# Tail Collar Domain Protein and a Nanobody: A Study in Interface Edits

The target is Tail Collar domain protein, from Bacteria.

Target sequence: MDCPILGMIKLFPFSYIPYGWAACNGSIINIQSNAALYSLLGTQFGGNGSTTFGLPDLRGAELDSNTVYCIAIQGIYPQRQ

Starting nanobody, numbered sequentially along the chain: QVQLQESGGGLVQAGGSLRLSCAASGHTFSSLTMGWFRQAPGKEREFVGAILSIGGSTSYADSVKDRFTISRDNAKNTVYLEMNNLKPEDTAVYYCAALRFFVEGPIPDKLVDYWGQGTQVTVSS

Co-folded model of the target and the binder:
């Protein structure tokens, strides 16, 4: 069973949000429950950097109607080298 | 700071082939997703294809699928775009792009961290 890479961004060919993913809609989310994702994203997409950080806002970048960019909020931490 | 320099553009007849190169300067090339975009006169810049830093996974726009191939050489800090069976609609300025995120599928412009200056490809009929 394949797991996504944490923080991976993917364009889904449907308009619902799969489990383990969040829409790239600019949401501000809690660091405490998403510490690993925060270590990858920091505050480049918003948030206060103490308790919150932001997700990318990619609405309007989709190539087709009924598609949505999502970011993996669960998954394998990417190896950085 | 990463700088990207494209090369290999030019004039080619329809049905022909061309290989573009993009040399990256700076460190961390091996950790970056590399991609290619193009912009035809009077049109918006569009995604062509990308190659991830891990696993070598590639993705392509439908209009170029099966004709274009992206590869990378981390030892040379270079990404390549091999273009085959070229058509007049492939005429555009081709841009190299680099970003630190893993993206499966088309890359939105907003996520690109570094852009090259572009190289012209002209396909004559």
């Amino acid at each position: 069973m394949d797991c996504p890479i944490l923080g991976m961004i993917k364009l889904f060919p449907f308009s619902y949000i799969p489990y383990g993913w969040a829409a790239c809609n600019g949401s501000i989310i809690n660091i405490q429950s998403n510490a690993a994702l925060y270590s990858l994203l920091g505050t480049q997409f918003g948030g206060n950097g103490s308790t919150t950080f932001g997700l990318p806002d990619l609405r309007g970048a989709e190539l087709d109607s009924n598609t949505v960019y999502c970011i993996a909020i669960q998954g394998i931490y990417p190896q950085r080298q | 700071q990463v700088q990207l320099q494209e090369s290999g553009g030019g004039l080619v007849q329809a049905g022909g082939s061309l290989r573009l190169s993009c040399a990256a300067s700076g460190h961390t090339f091996s950790s970056l997703t590399m991609g290619w975009f193009r912009q035809a006169p009077g049109k918006e810049r569009e995604f062509v294809g990308a190659i991830l830093s891990i696993g070598g996974s590639t993705s392509y726009a439908d209009s170029v699928k099966d004709r274009f191939t992206i590869s990378r050489d981390n030892a040379k800090n270079t990404v390549y775009l091999e273009m085959n069976n070229l058509k007049p609609e492939d005429t555009a300025v081709y841009y190299c792009a680099a970003l630190r995120f893993f993206v499966e599928g088309p890359i939105p412009d907003k996520l690109v961290d570094y852009w090259g200056q572009g190289t012209q490809v002209t396909v004559s009929s």

No binding was measured here; every structure and every outcome below is the computed output of a prediction model.

## R100K, F102N, E104Y

All three edits fall in CDR3. In the starting design, Arg100 hydrogen-bonds to target Gln44. Phe102 packs against target Ile5, Met8 and Pro78, and Glu104 lies against target Lys10. Residues 102 and 104 also pair backbone to backbone with target Ile9. It seems that the R100K, F102N, E104Y variant is predicted to bind the target about as strongly as the starting design, which remains the incumbent. Lys100 loses the Gln44 contact and Asn102 keeps only Met8 beneath its side chain, while Tyr104 still covers Lys10. Both backbone pairings survive, which may be why so much side-chain change costs so little.

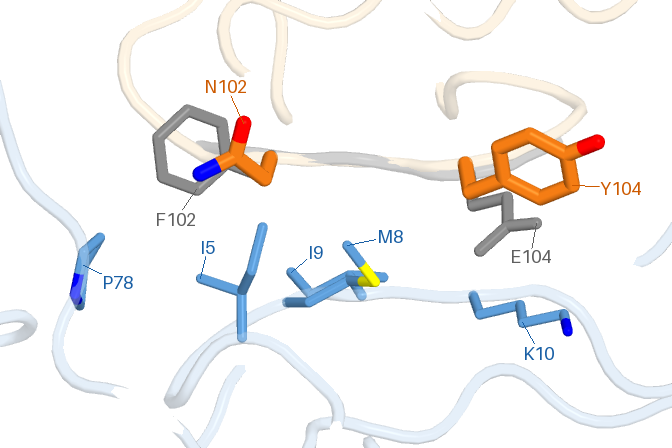
F102N and E104Y beside target residues Ile5, Met8, Ile9, Lys10 and Pro78, with the old side chains gray, the new ones orange and the target blue. In every panel, a dashed line is a polar contact in that particular model; the text follows the consensus of the predictions, so the two can differ.

## S31L, P106L, L111S

Ser31, in CDR1, grazes target Gln81. In CDR3, Pro106 packs against target Leu11 and Leu63 while its backbone hydrogen-bonds to Tyr69, and Leu111 rests on target Ile9 and Leu58. Introduced together into the incumbent, these edits produce a large predicted loss in binding to the target, and the incumbent stays. The model no longer places the binder with confidence, so there are no new contacts to read. Serine is a poor replacement for leucine against nonpolar Ile9 and Leu58, but the three edits cannot be separated.

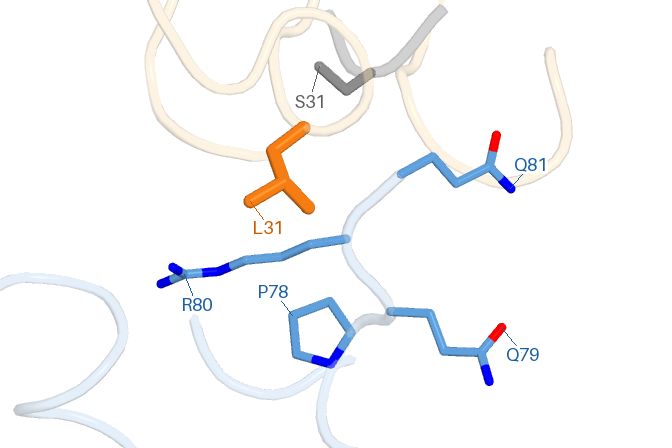
S31L near target residues Pro78, Gln79, Arg80 and Gln81.

## K110R

Lys110, late in CDR3, packs against target Leu58, and its side chain hydrogen-bonds to the backbone of target Asp57. Predicted binding strength for the K110R variant seems level with the incumbent, which is retained. Arg110 reproduces both contacts. Both side chains are long and positively charged, so the exchange is probably a conservative one here.

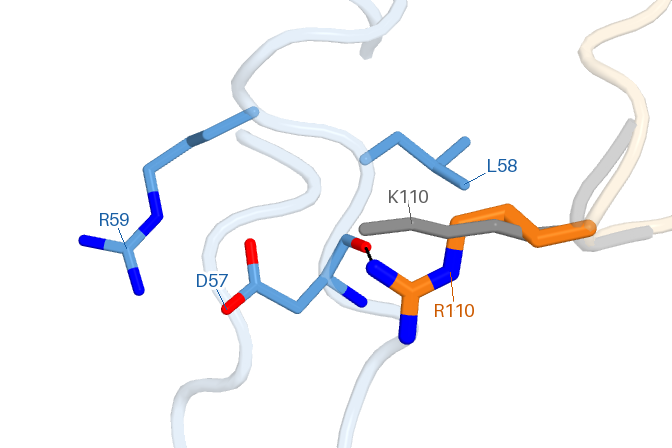
K110R near target residues Asp57, Leu58 and Arg59.

## R100K, K110R

This variant joins two exchanges between positively charged residues. Arg100 hydrogen-bonds to target Gln44; Lys110 holds the backbone of Asp57 and packs against Leu58. If R100K and K110R go ahead together, the incumbent is expected to be matched as a binder of the target, and it is not replaced. Lys100 makes no lasting contact, while Arg110 adds a hydrogen bond to the backbone of target Arg59. The bond lost at one end of the loop may be offset by the one gained at the other.

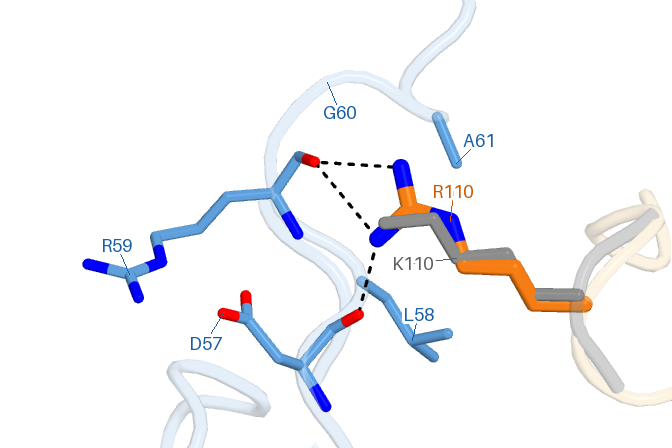
K110R near target residues Asp57, Leu58, Arg59, Gly60 and Ala61.

## F101L

Phe101, near the start of CDR3, packs against target Ile9, Leu41, Gln44 and Phe45. It seems that the F101L variant is predicted to bind the target more strongly than the incumbent, and it becomes the new incumbent. Leu101 itself touches only Phe45, but Pro108 now reaches target Ala61 and Leu111 reaches Phe45. A smaller nonpolar side chain may let the rest of the loop settle closer, though the contacts alone do not prove it.

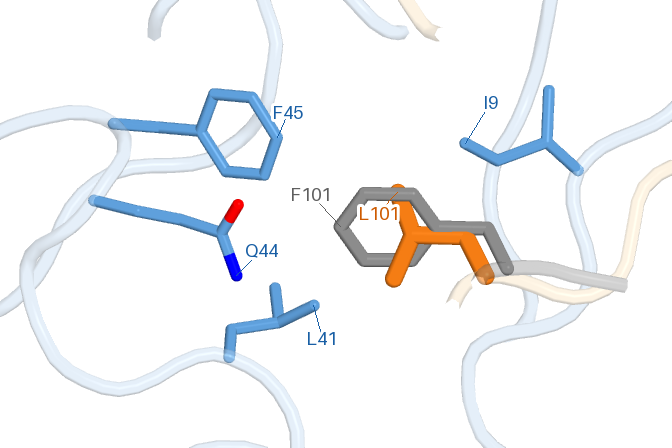
F101L near target residues Ile9, Leu41, Gln44 and Phe45.

## L101V, L111I

Both edits trade one branched, nonpolar side chain for another. Leu101 packs against target Phe45, and Leu111 against Ile9, Phe45 and Leu58. Introduced into the incumbent, the pair produces no net change in predicted binding to the target, so the incumbent stands. Val101 touches Ile9 as well as Phe45; Ile111 gives up Ile9 but gains Pro56. Elsewhere, Arg100 and Glu104 pick up contacts with Gln44 and Met8, while Phe102 loses Ile5. Nonpolar character is preserved at both positions, which fits the even result.

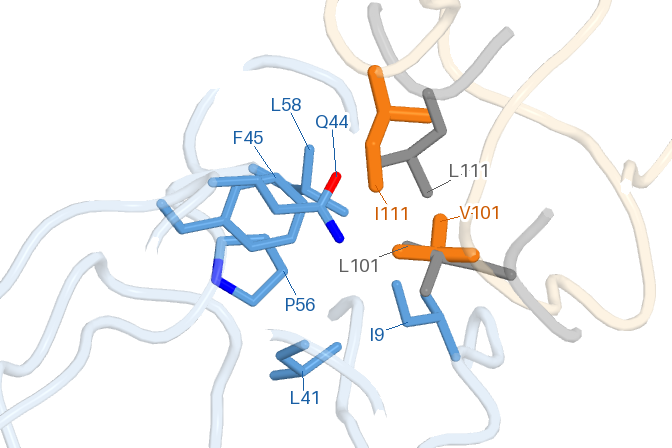
L101V and L111I near target residues Ile9, Leu41, Gln44, Phe45, Pro56 and Leu58.

## R100K, F102N

These edits return, now beside Leu101. Arg100 only brushes target Gln44 in this incumbent. Phe102 packs against Ile5, Met8 and Pro78 and pairs through its backbone with Ile9. Predicted binding strength for the R100K, F102N variant seems higher than for the incumbent, and the variant takes its place. Lys100 has no lasting contact, and Asn102 retains Met8 and the backbone pairing but not Ile5 or Pro78. Leu101 now also packs against target Leu41. Fewer contacts at the edited positions do not explain a gain, and neither edit can be credited alone.

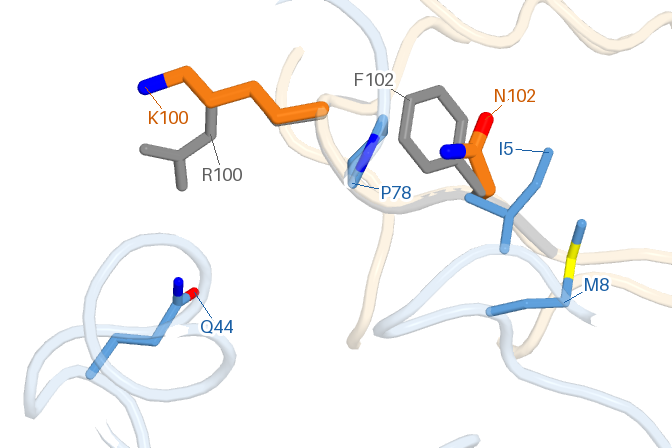
R100K and F102N near target residues Ile5, Met8, Gln44 and Pro78.

## L52F, I107T, K110R

Leu52, in CDR2, lightly touches target Met8. Ile107, in CDR3, lightly touches Tyr69, and Lys110 holds the Asp57 backbone and packs against Leu58. If L52F, I107T and K110R go ahead together, the incumbent is predicted to be the better binder of the target by a wide margin, and it stays. Phe52 packs more fully against Met8, while Thr107 and Arg110 keep their predecessors' contacts. Glu104 loses a salt bridge with target Lys10 but touches Met8, and Ser31 gains Gln81. Losing that charge pair may contribute, but it seems a small change beside so large a drop.

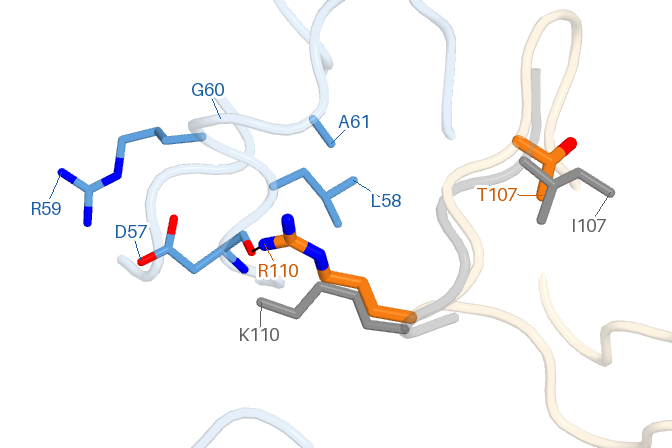
I107T and K110R near target residues Asp57, Leu58, Arg59, Gly60 and Ala61.

## L52F, I107T

Here Lys110 is left alone. Leu52 again starts with a light touch on target Met8, and Ile107 with one on Tyr69. It seems that the L52F, I107T variant is predicted to bind the target far less strongly than the incumbent, which is kept. Phe52 packs against Met8 and Thr107 still grazes Tyr69, so the contacts do not account for the drop. The large loss evidently does not require K110R.

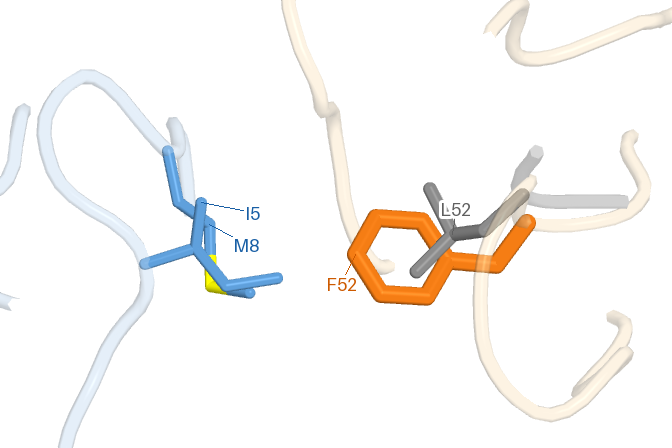
L52F near target residues Ile5 and Met8.

## N102F, P106G, P108V

Asn102 packs against target Met8 and pairs through its backbone with Ile9. Pro106 packs against Leu11 and Leu63, its backbone bonded to Tyr69; Pro108 touches Leu58, Ala61 and Tyr69. Introduced into the incumbent, the three edits produce a large loss in predicted binding to the target, and the incumbent remains. Phe102 regains Ile5 and Pro78, and Glu104 gains Met8. Gly106, however, keeps only the backbone bond, and Val108 touches only Ala61. Glycine has no side chain to cover the nonpolar leucines, a plausible part of the loss, though the edits are not isolated.

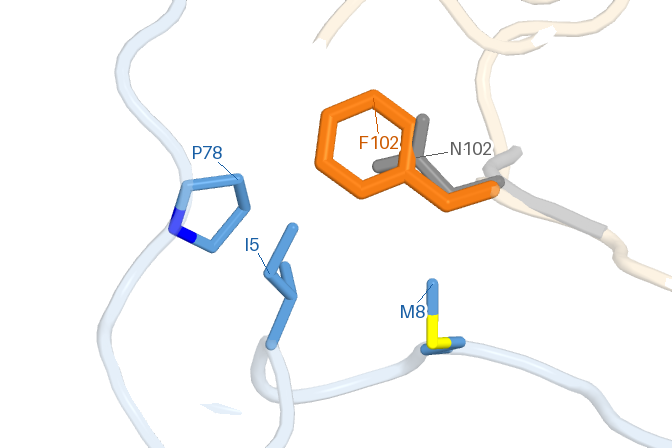
N102F near target residues Ile5, Met8 and Pro78.

## L52F

Now the CDR2 edit stands alone, replacing a leucine that lightly touches target Met8. Predicted binding strength for the L52F variant seems lower than for the incumbent, which is retained. Phe52 packs against Met8, but Pro108 loses Ala61. The larger aromatic ring may fit poorly here despite its better local contact. The drop is smaller than when I107T came along, which suggests that edit adds to the harm.

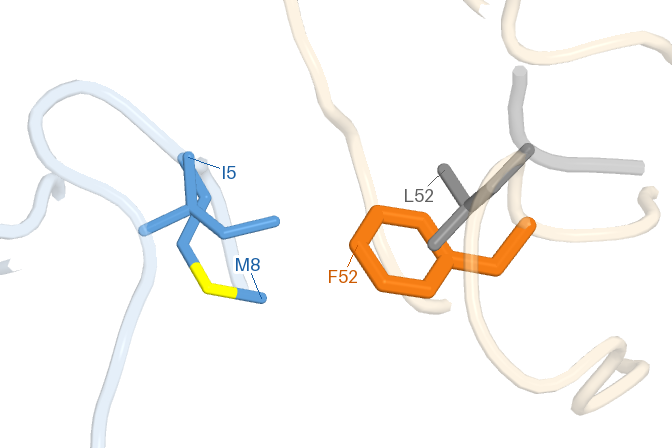
L52F on its own near target residues Ile5 and Met8.

## L101I, I107V

Leu101 packs against target Leu41 and Phe45; Ile107 lightly touches Tyr69. If L101I and I107V go ahead together, the incumbent is predicted to be the better binder of the target, and it keeps its place. Ile101 holds both contacts and adds Ile9, Val107 still grazes Tyr69, and Ile54 in CDR2 gains Ile5. Nothing in these contacts explains the loss, and the two edits cannot be told apart.

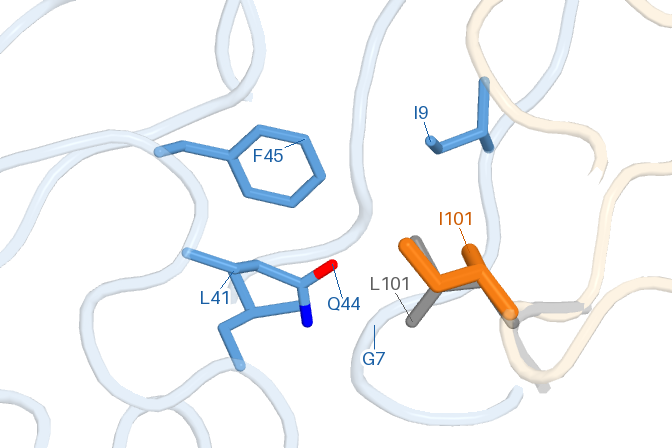
L101I near target residues Gly7, Ile9, Leu41, Gln44 and Phe45.

## S53R, L101Q

Ser53, in CDR2, has no lasting target contact, whereas Leu101 packs against target Leu41 and Phe45. It seems that the S53R, L101Q variant is predicted to bind the target less strongly than the incumbent, which stays. Arg53 only grazes Pro78 and Arg80. Gln101 touches Ile9 but leaves Leu41 and Phe45, while Ile54 gains Ile5 and Pro108 loses Ala61. A polar glutamine probably suits this nonpolar patch poorly, though S53R may share the blame.

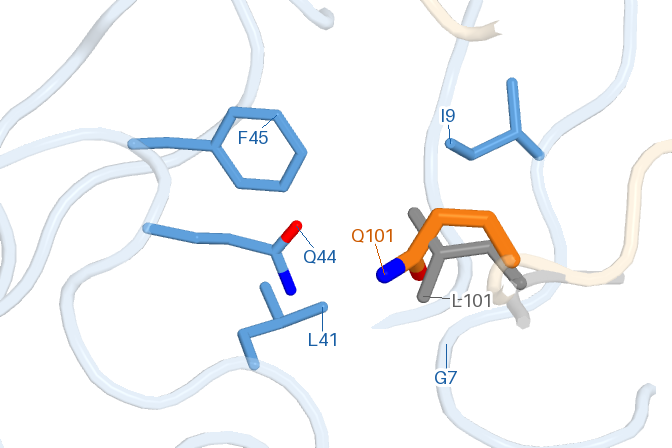
L101Q near target residues Gly7, Ile9, Leu41, Gln44 and Phe45.

## S31R

In this incumbent, Ser31 of CDR1 makes no lasting contact with the target. Introduced there, S31R produces no net change in predicted binding to the target, and the incumbent is kept. Arg31 packs against target Arg80. Two positive charges side by side may cancel whatever the added contact offers.

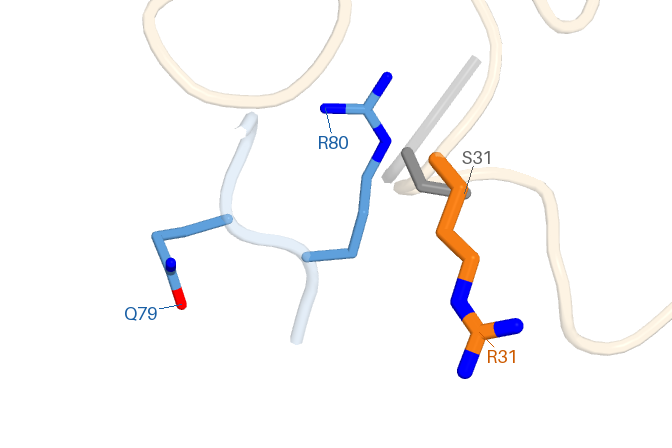
S31R near target residues Gln79 and Arg80.

## K110R, retested

The same edit meets a different background, with Lys100, Leu101 and Asn102 in place. Lys110 still packs against target Leu58 and bonds through its side chain to the Asp57 backbone. Predicted binding strength for the K110R variant seems level with the incumbent, which is not replaced. Arg110 repeats both contacts, as expected of a side chain with the same charge.

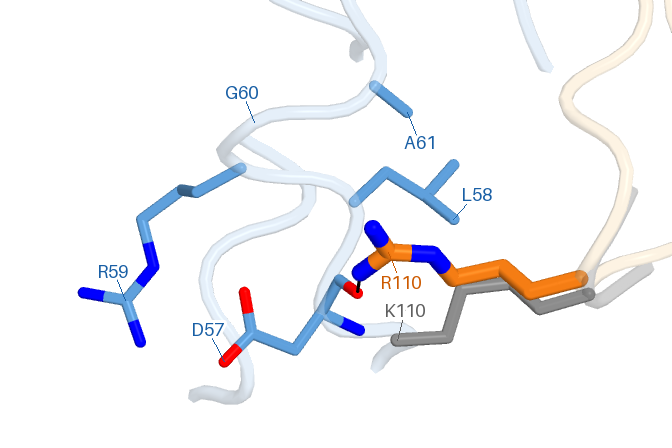
K110R in the later background, near target residues Asp57, Leu58, Arg59, Gly60 and Ala61.

## E104Y

Glu104 pairs through its backbone with target Ile9, and its side chain packs against Lys10 and forms a salt bridge with it. If E104Y goes ahead, the incumbent is expected to be matched as a binder of the target, and it remains in place. Tyr104 keeps the backbone pairing and the packing but gives up the salt bridge. Ile54 gains Ile5, and Pro108 loses Ala61. Tyrosine's aromatic ring against the positive lysine may make up for the lost charge pair.

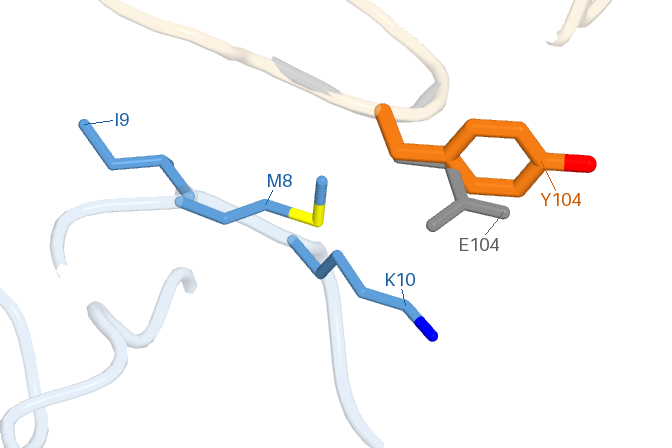
E104Y near target residues Met8, Ile9 and Lys10.

## P106S, I107V

Pro106 packs against target Leu11 and Leu63, with its backbone bonded to Tyr69, which Ile107 lightly touches. It seems that the P106S, I107V variant is predicted to bind the target less strongly than the incumbent, which stays. Ser106 keeps Leu63 and the backbone bond but loses Leu11; Val107 touches Tyr69 as lightly as before. Small, polar serine probably covers the leucines less well, but I107V may also contribute.

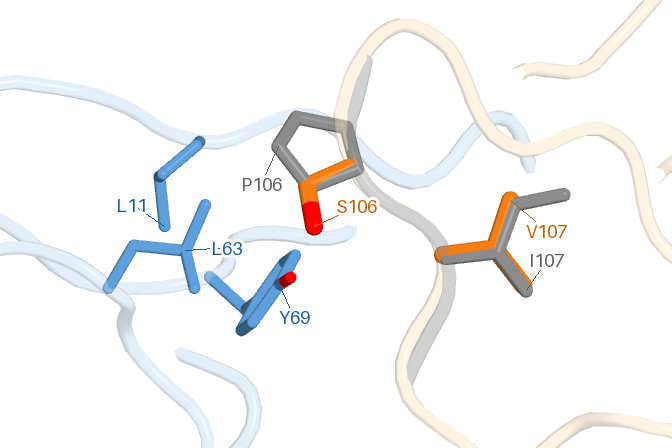
P106S and I107V near target residues Leu11, Leu63 and Tyr69.

## T33P, E104Y, K110R

Thr33, in CDR1, has no lasting target contact. Glu104 pairs with the Ile9 backbone and grips Lys10 by packing and salt bridge, while Lys110 bonds to the Asp57 backbone and packs against Leu58. Introduced into the incumbent, the three edits together produce a gain in predicted binding to the target, and the variant becomes the incumbent. Pro33 still touches nothing. Tyr104 keeps all but the salt bridge, and Arg110 adds the Arg59 backbone. Leu52, Ile54 and Leu101 gain Met8, Ile5 and Ile9, while Pro108 loses Ala61. E104Y and K110R each made no difference alone in this background, so the gain may come from T33P or from the combination.

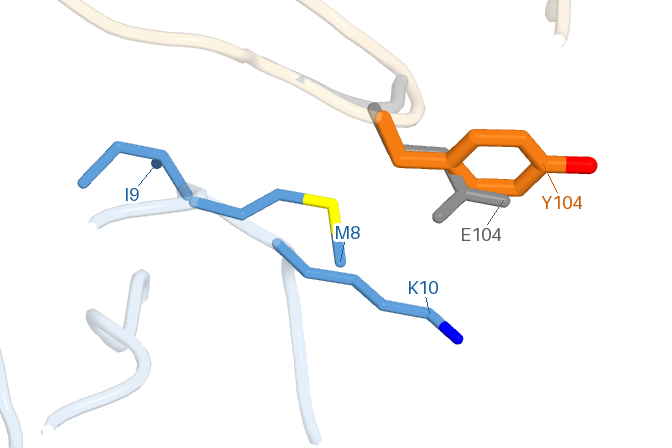
E104Y, as part of the triple edit, near target residues Met8, Ile9 and Lys10.

## The final design

This last variant is the best of the series, and its predicted advantage over the starting design is large. It carries T33P, R100K, F101L, F102N, E104Y and K110R.

Final nanobody sequence: QVQLQESGGGLVQAGGSLRLSCAASGHTFSSLPMGWFRQAPGKEREFVGAILSIGGSTSYADSVKDRFTISRDNAKNTVYLEMNNLKPEDTAVYYCAALKLNVYGPIPDRLVDYWGQGTQVTVSS

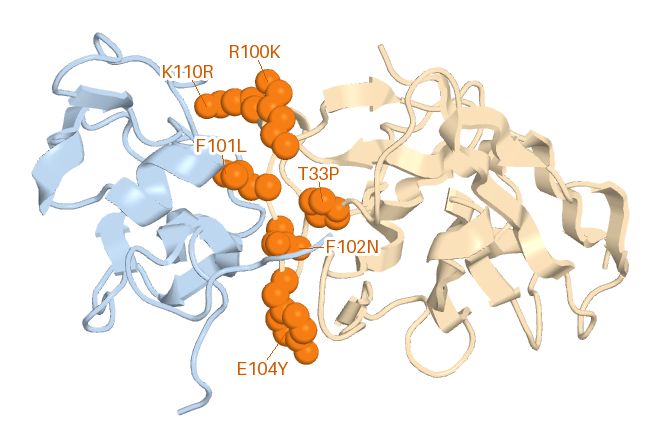
The whole final complex, with the target pale blue, the binder pale orange and the side chains that differ from the start shown as orange spheres.

## What this target wants from a binder

The predictions favor a CDR3 that lies along the target strand around Ile9, with the backbones of residues 102 and 104 paired to it. Side chains at those two positions have some freedom. Asparagine at 102 sits in the best design, though its own effect was never isolated. At 104, glutamate and tyrosine perform alike when exchanged alone, both covering Lys10.

Position 101 calls for a nonpolar side chain facing Ile9, Leu41 and Phe45. Leucine is favored over phenylalanine by a direct comparison; valine held level alongside L111I, while isoleucine and glutamine appeared only in weaker pairs. Position 111 also looks best kept nonpolar.

Proline is the safest choice at 106, against Leu11 and Leu63, and at 108, against Leu58 and Tyr69. Every replacement there came with a loss, but always in company. The same caution covers Ile107. Position 110 wants a long, positively charged side chain to reach the Asp57 backbone, and lysine or arginine will serve.

In CDR2, leucine at 52 is favored over phenylalanine, whose loss was seen in isolation. Position 31 gains nothing from arginine beside Arg80. The broader lesson is to protect the backbone pairing and the nonpolar fit, and not to assume that a larger side chain or an added contact means stronger predicted binding.